User: A tryptophan on one strand of the target, a cupin-domain (S)-ureidoglycine aminohydrolase from Betaproteobacteria, marks a site that mixes charged and nonpolar side chains. We start with a 78-residue minibinder.

Target: MAPEIILIDSTEGHPPTRDQPRADRRVHGAPQRETWTLHEAGPMSAGIWTCEVGRWRIAFPAGRQEFFHVLQGRVRLHGPVGAVDVGPGQGAVIPPGFAGEFEVLEPVRKQFVLVDVNG

Starting binder: NLFEELVNDLDEEEAYDFRLALRRILEADGVDASAVFASVIKEGKPLSPKNILAKMTDKQRQKAAGEIIKIYIKRLLQ

This is the structural model for those sequences.
Amino acid sequence: MAPEIILIDSTEGHPPTRDQPRADRRVHGAPQRETWTLHEAGPMSAGIWTCEVGRWRIAFPAGRQEFFHVLQGRVRLHGPVGAVDVGPGQGAVIPPGFAGEFEVLEPVRKQFVLVDVNG
Amino acid sequence: NLFEELVNDLDEEEAYDFRLALRRILEADGVDASAVFASVIKEGKPLSPKNILAKMTDKQRQKAAGEIIKIYIKRLLQ
């Protein structure tokens, strides 16, 4: 089959994976996360993610980075220097090796592209 | 069984780590891992470690059991 364009705008007909941040990483809340991986090829995957209000520690390995674009809600990334808020219509990159905290201020829906190299 | 319980308890970041390990196991056997992962999505299933493991051989799953242990050791050392 020839490759086709994959829209990253709807989850209809696709079941998510569901989880929560590990309890030992939670700063507050126990937010339910849902992940729709709609495409995966080589080091790159793309999809849609939703999350309830909460805050937890994250740490990306050296080979992982993520671009995301917020469709709804608002998040705050807490880094070593300060925090960055990302709201509807804004995008951001979580760079390789980032260690900090991810906070959902308002229930979020985001598009993401994850690049994960070097296994 | 214990392996299934360990797989089901991975969080998102650990699942990404494990997917990289599963890719390496498949590619070491000359298998196109992206094609395997794409087939899970085409079947209308979420791209989870459980659904990827269902596409692998018994020997590949034995290697995956070793890799999941490493993820849990990392969890304990943090």

Advisor: The structures are computed, as is every verdict on whether a substitution helps, harms or preserves binding; nothing is measured. Each round alters the binder and is compared with the best design so far.

User: True or false: arginine 23 to phenylalanine, in helix 2, would favor binding.

Advisor: False; it is predicted to disfavor binding greatly. Arg23 forms a salt bridge with target Glu40 and a hydrogen bond to the Gly42 backbone. Phenylalanine can offer neither, though the variant has no reliable pose to confirm that explanation.

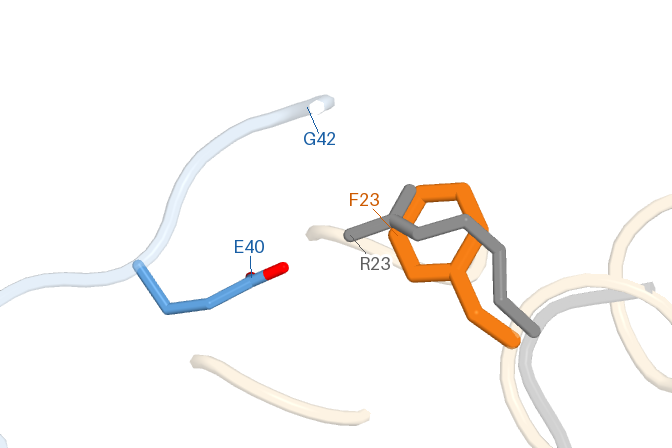
Arginine 23 to phenylalanine, overlaid on the earlier pose near target Glu40 and Gly42, with the old side chain gray, the new orange and target residues blue. Each close-up shows one of several predicted models, with close polar atoms joined by dashes; a bond that most other predictions lack is treated as absent in the text.

User: Would glutamate 12 to glutamine, in the same helix, bind better or worse?

Advisor: Better, by prediction, and it is carried forward. Glutamine keeps the hydrogen bonds to target Asp19, Thr35 and Trp49. It gives up a salt bridge with Arg33, but removing the negative charge beside Asp19 probably outweighs that.

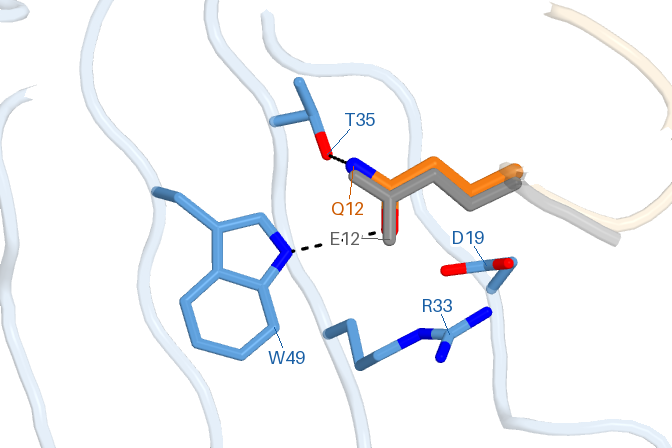
Glutamate 12 to glutamine, with target Asp19, Arg33, Thr35 and Trp49.

User: Will the target be bound less tightly after glutamate 14 to aspartate, in helix 2, and isoleucine 41 to phenylalanine, in helix 3?

Advisor: Yes, less tightly in the model. Asp14 keeps the salt bridge to target Arg22 and adds Arg25, while Phe41 lies against Thr37 and His39 instead of Leu38 and His39. These contacts don't explain the decline.

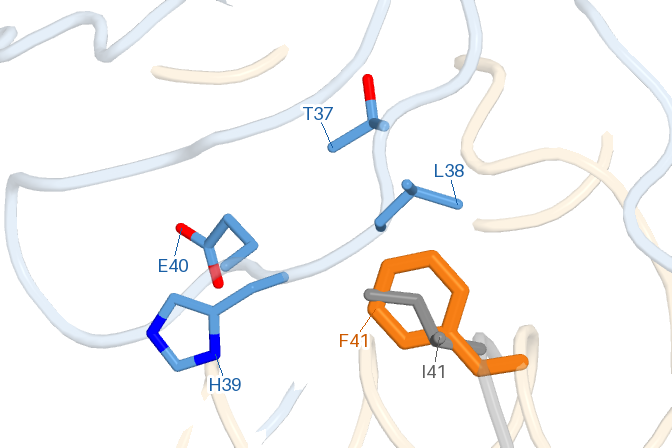
Isoleucine 41 to phenylalanine, with target Thr37, Leu38, His39 and Glu40.

User: Rank proline 46 to leucine, in a loop, against the best design so far.

Advisor: The reference is predicted to bind far more strongly. Pro46 rests on target Pro15, Pro16 and Thr17; leucine loses Thr17. Proline's rigid ring may also hold the loop in shape.

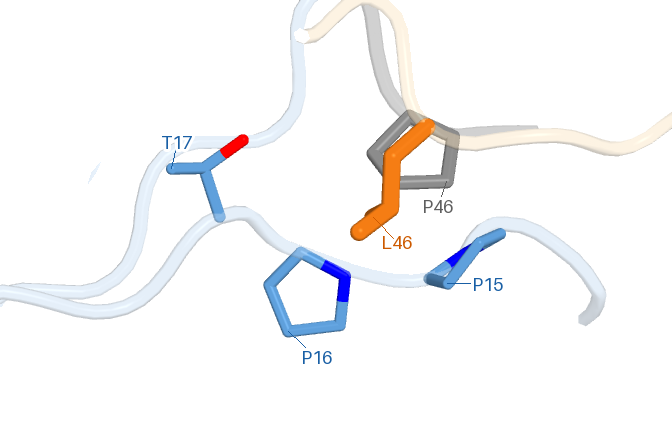
Proline 46 to leucine, with target Pro15, Pro16 and Thr17.

User: Would arginine 19 to glutamate plus leucine 20 to valine, in helix 2, make a stronger or weaker candidate?

Advisor: Much weaker, the model suggests. Val20 still meets target Asp116, but Glu19 loses arginine's hydrogen bond to Ser45 and finds no lasting partner. An acid may be unwelcome near target Glu40, though either substitution could be responsible.

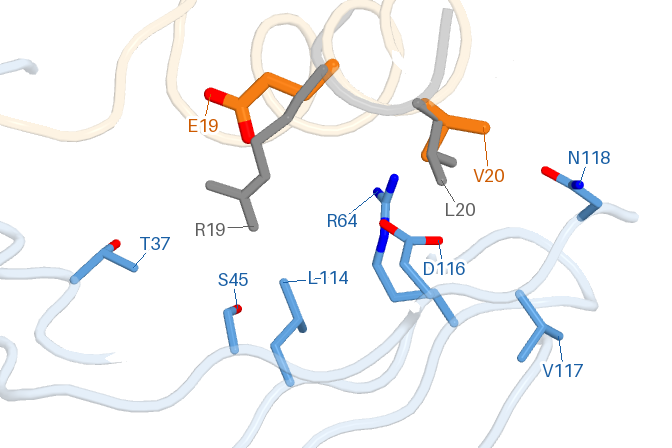
Arginine 19 to glutamate and leucine 20 to valine, with target residues including Ser45 and Asp116.

User: True or false: leucine 47 to valine, in the loop, would favor binding.

Advisor: False; predicted binding falls. Leucine spans target Thr37 and Glu40, whereas valine reaches only Thr37, so length probably matters. Binder Arg19 also switches from target Ser45 to Glu40.

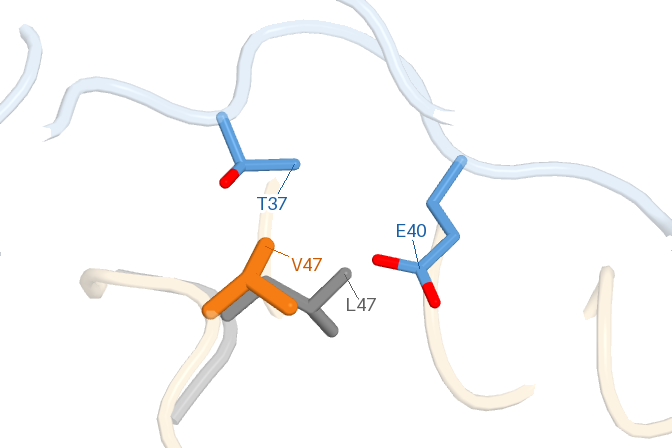
Leucine 47 to valine, with target Thr37 and Glu40.

User: Would isoleucine 41 to valine bind better or worse?

Advisor: Worse, as modelled. Isoleucine sits against target Leu38 and His39, while valine only grazes Thr37 and Leu38, apparently too short to fill the space.

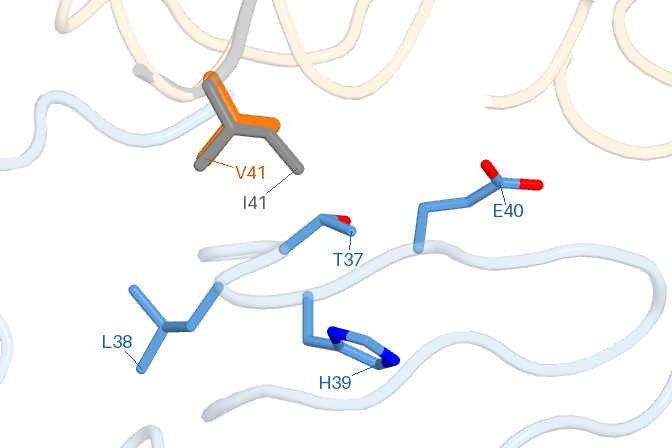
Isoleucine 41 to valine, with target Thr37, Leu38, His39 and Glu40.

User: Will binding be less tight after serine 34 to aspartate and phenylalanine 37 to tyrosine, in helix 3?

Advisor: No, it is predicted to be tighter, and both are carried forward. Like their predecessors, Asp34 touches target Ala41 and hydrogen-bonds to the Gly42 backbone, and Tyr37 leans on Glu40. Elsewhere, binder Gln12 gains a hydrogen bond to target Arg33, while binder Arg23 loses its Glu40 salt bridge, among other shifts. Neither substitution can be credited alone.

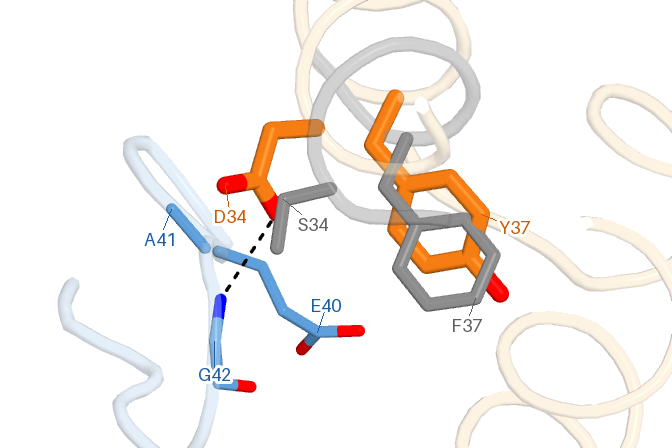
Serine 34 to aspartate and phenylalanine 37 to tyrosine, with target Glu40, Ala41 and Gly42.

User: Rank tyrosine 16 to arginine, in helix 2, against the best design so far.

Advisor: They look equivalent in the prediction, so tyrosine stays. Its ring lies against target Arg64, Leu114 and Asp116. Arginine instead forms salt bridges with Glu40 and Asp116 and a hydrogen bond to the Pro43 backbone, gains perhaps offset by lost packing and repulsion from Arg64.

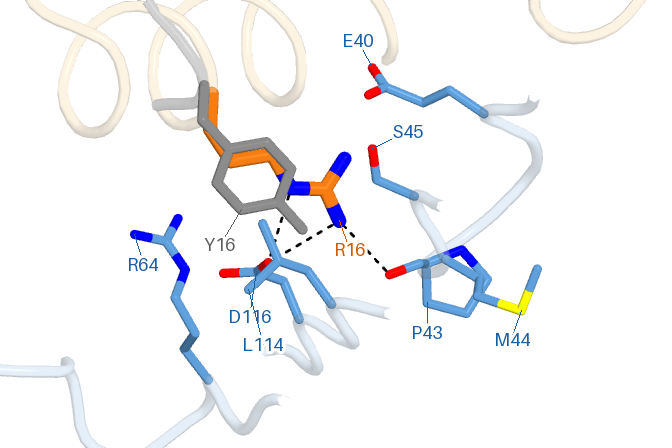
Tyrosine 16 to arginine, with target residues including Glu40, Arg64, Leu114 and Asp116.

User: Would glutamate 14 to asparagine plus isoleucine 41 to threonine be stronger or weaker?

Advisor: Far weaker, by prediction. Neutral Asn14 loses the salt bridge to target Arg22, a plausible cost. Thr41 brushes Thr37 and Leu38 but drops the light contacts isoleucine now makes with His14 and His39. The effects cannot be separated.

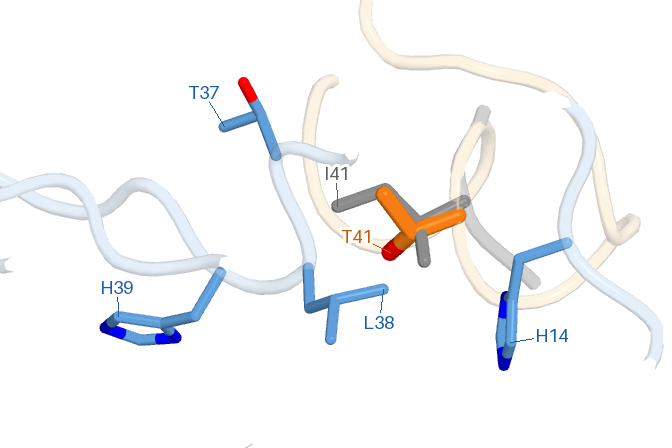
Isoleucine 41 to threonine, with target His14, Thr37, Leu38 and His39.

User: True or false: arginine 19 to leucine plus glycine 44 to valine, in the loop, would favor binding.

Advisor: False; computed binding drops sharply, with no dependable pose. Leucine cannot keep the salt bridge Arg19 now makes with target Glu40. Gly44 skims target Gly13 and Pro15, where valine might crowd or strain the loop.

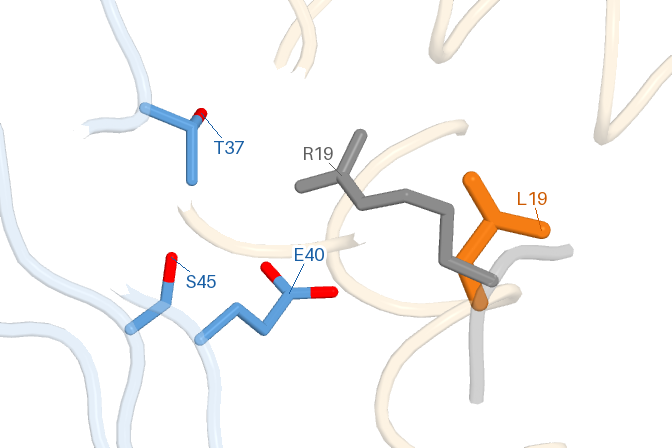
Arginine 19 to leucine, overlaid on the earlier pose near target Thr37, Glu40 and Ser45.

User: Would leucine 20 to aspartate bind better or worse?

Advisor: Worse, the model says. Leucine nestles against target Asp116 and Gly119, while aspartate only brushes Asn118 and Gly119. It probably sacrifices packing while bringing negative charge toward an acidic spot.

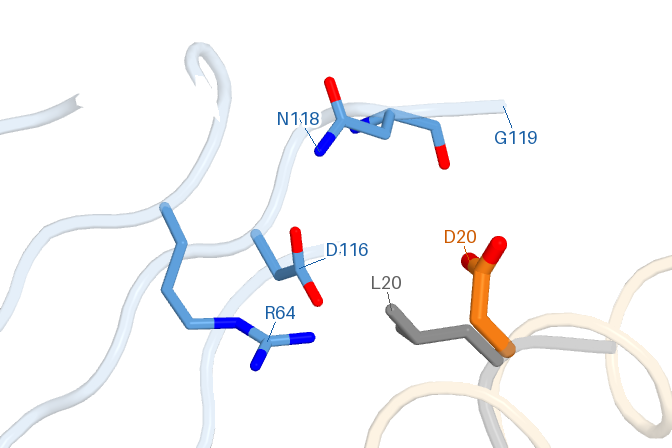
Leucine 20 to aspartate, with target Arg64, Asp116, Asn118 and Gly119.

User: Will binding be less tight after arginine 75 to alanine, in helix 5?

Advisor: No, it is predicted to be about equally tight, and arginine stays. Arg75 touches target Arg22 despite their like charges. Alanine removes both contact and repulsion, which may cancel out.

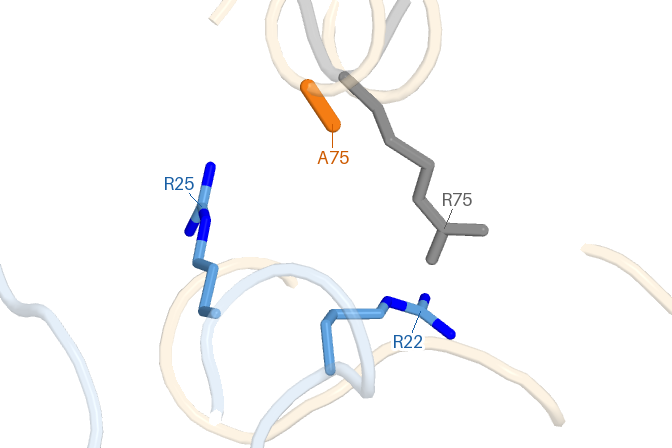
Arginine 75 to alanine, with target Arg22 and Arg25.

User: Rank glutamate 14 to valine plus aspartate 17 to glutamate, in helix 2, against the best design so far.

Advisor: The reference binds far more strongly in the prediction, and the variant's placement is uncertain. Valine cannot form Glu14's salt bridge with target Arg22. Glutamate keeps Asp17's charge, but its extra length might disturb the pairing with target Arg64.

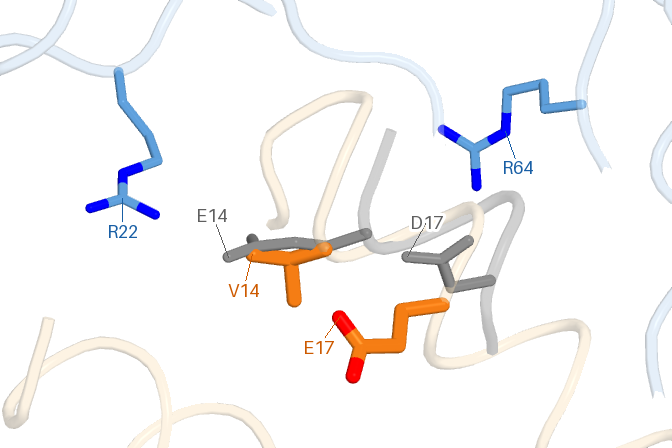
Glutamate 14 to valine and aspartate 17 to glutamate, with target Arg22 and Arg64.

User: Would isoleucine 41 to arginine be stronger or weaker?

Advisor: Much weaker, as computed. Arginine trades isoleucine's light contacts for a hydrogen bond to the backbone of target Leu38, while binder Gln12, Arg19 and Arg23 each lose contact elsewhere. A long, charged side chain may unsettle the wider fit.

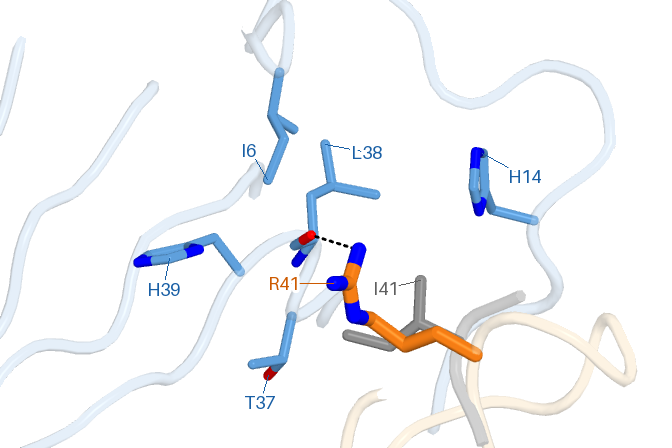
Isoleucine 41 to arginine, with target Ile6, His14, Thr37, Leu38 and His39.

User: True or false: arginine 19 to histidine plus arginine 23 to glutamate would favor binding.

Advisor: False; predicted binding is far poorer, and no trustworthy pose emerges. Arg19 pairs with target Glu40, and Arg23 rests on Ala41 and Gly42. Histidine is shorter and mostly neutral, and glutamate might repel Glu40.

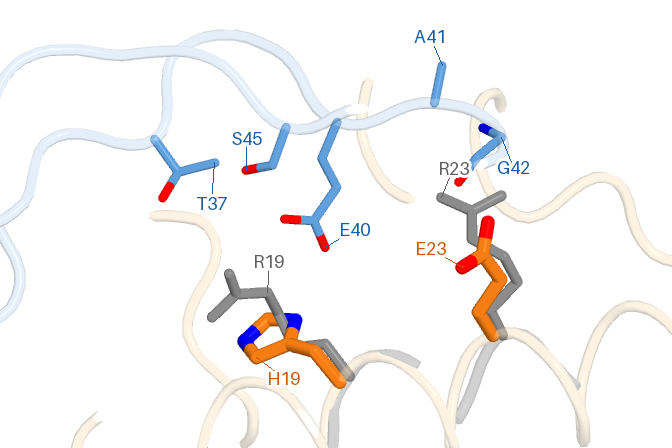
Arginine 19 to histidine and arginine 23 to glutamate, overlaid on the earlier pose near target Glu40, Ala41 and Gly42.

User: Would glutamine 12 to arginine plus aspartate 34 to glutamate bind better or worse?

Advisor: Worse, by prediction. Arg12 keeps hydrogen bonds to target Asp19 and Thr35, but loses those to Arg33 and Trp49 and nears positively charged Lys110. Glu34 loses the hydrogen bond to the target's Gly42 backbone. Either could account for it.

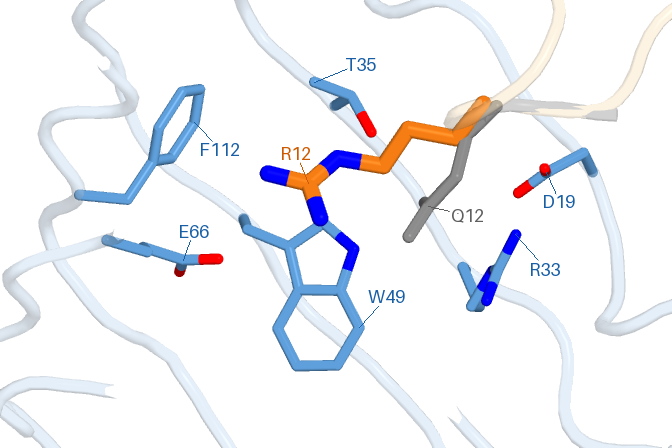
Glutamine 12 to arginine, with target residues including Asp19, Arg33, Thr35 and Trp49.

User: Which design is best overall?

Advisor: The one combining glutamate 12 to glutamine, serine 34 to aspartate and phenylalanine 37 to tyrosine. It is predicted to bind far better than the start, with a confidently modelled interface.

Final binder: NLFEELVNDLDQEEAYDFRLALRRILEADGVDADAVYASVIKEGKPLSPKNILAKMTDKQRQKAAGEIIKIYIKRLLQ

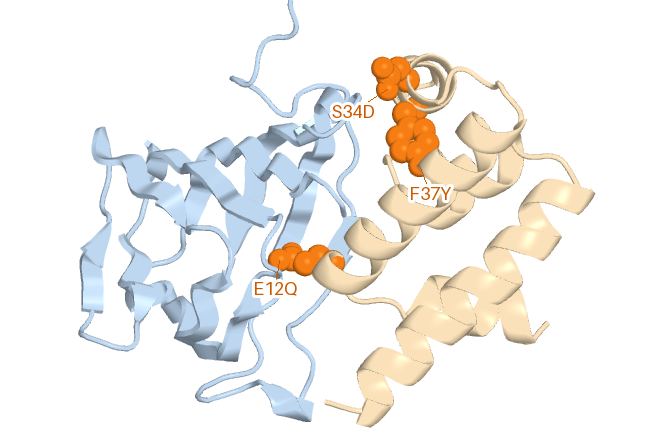
The final complex, with the target pale blue, the binder pale orange and side chains that differ from the start as orange spheres.

User: So what does this target want from a binder?

Advisor: The predictions favor a neutral hydrogen-bonding glutamine at binder position 12, among target Asp19, Arg33, Thr35 and Trp49. They also favor Glu14 and Asp17 facing target Arg22 and Arg64, and Arg19 and Arg23 near target Glu40 to Gly42, although of these only Arg23 is changed alone. Binder Asp34 and Tyr37 help as a pair.

For packing, the preferred binder residues are Leu20, Ile41, Pro46 and Leu47. Position 16 accepts tyrosine or arginine, and position 75 arginine or alanine. The predictions argue against charge at 12, an acid at 20, an aromatic ring at 23, arginine at 41, leucine at 46, and shortening 41 or 47 to valine.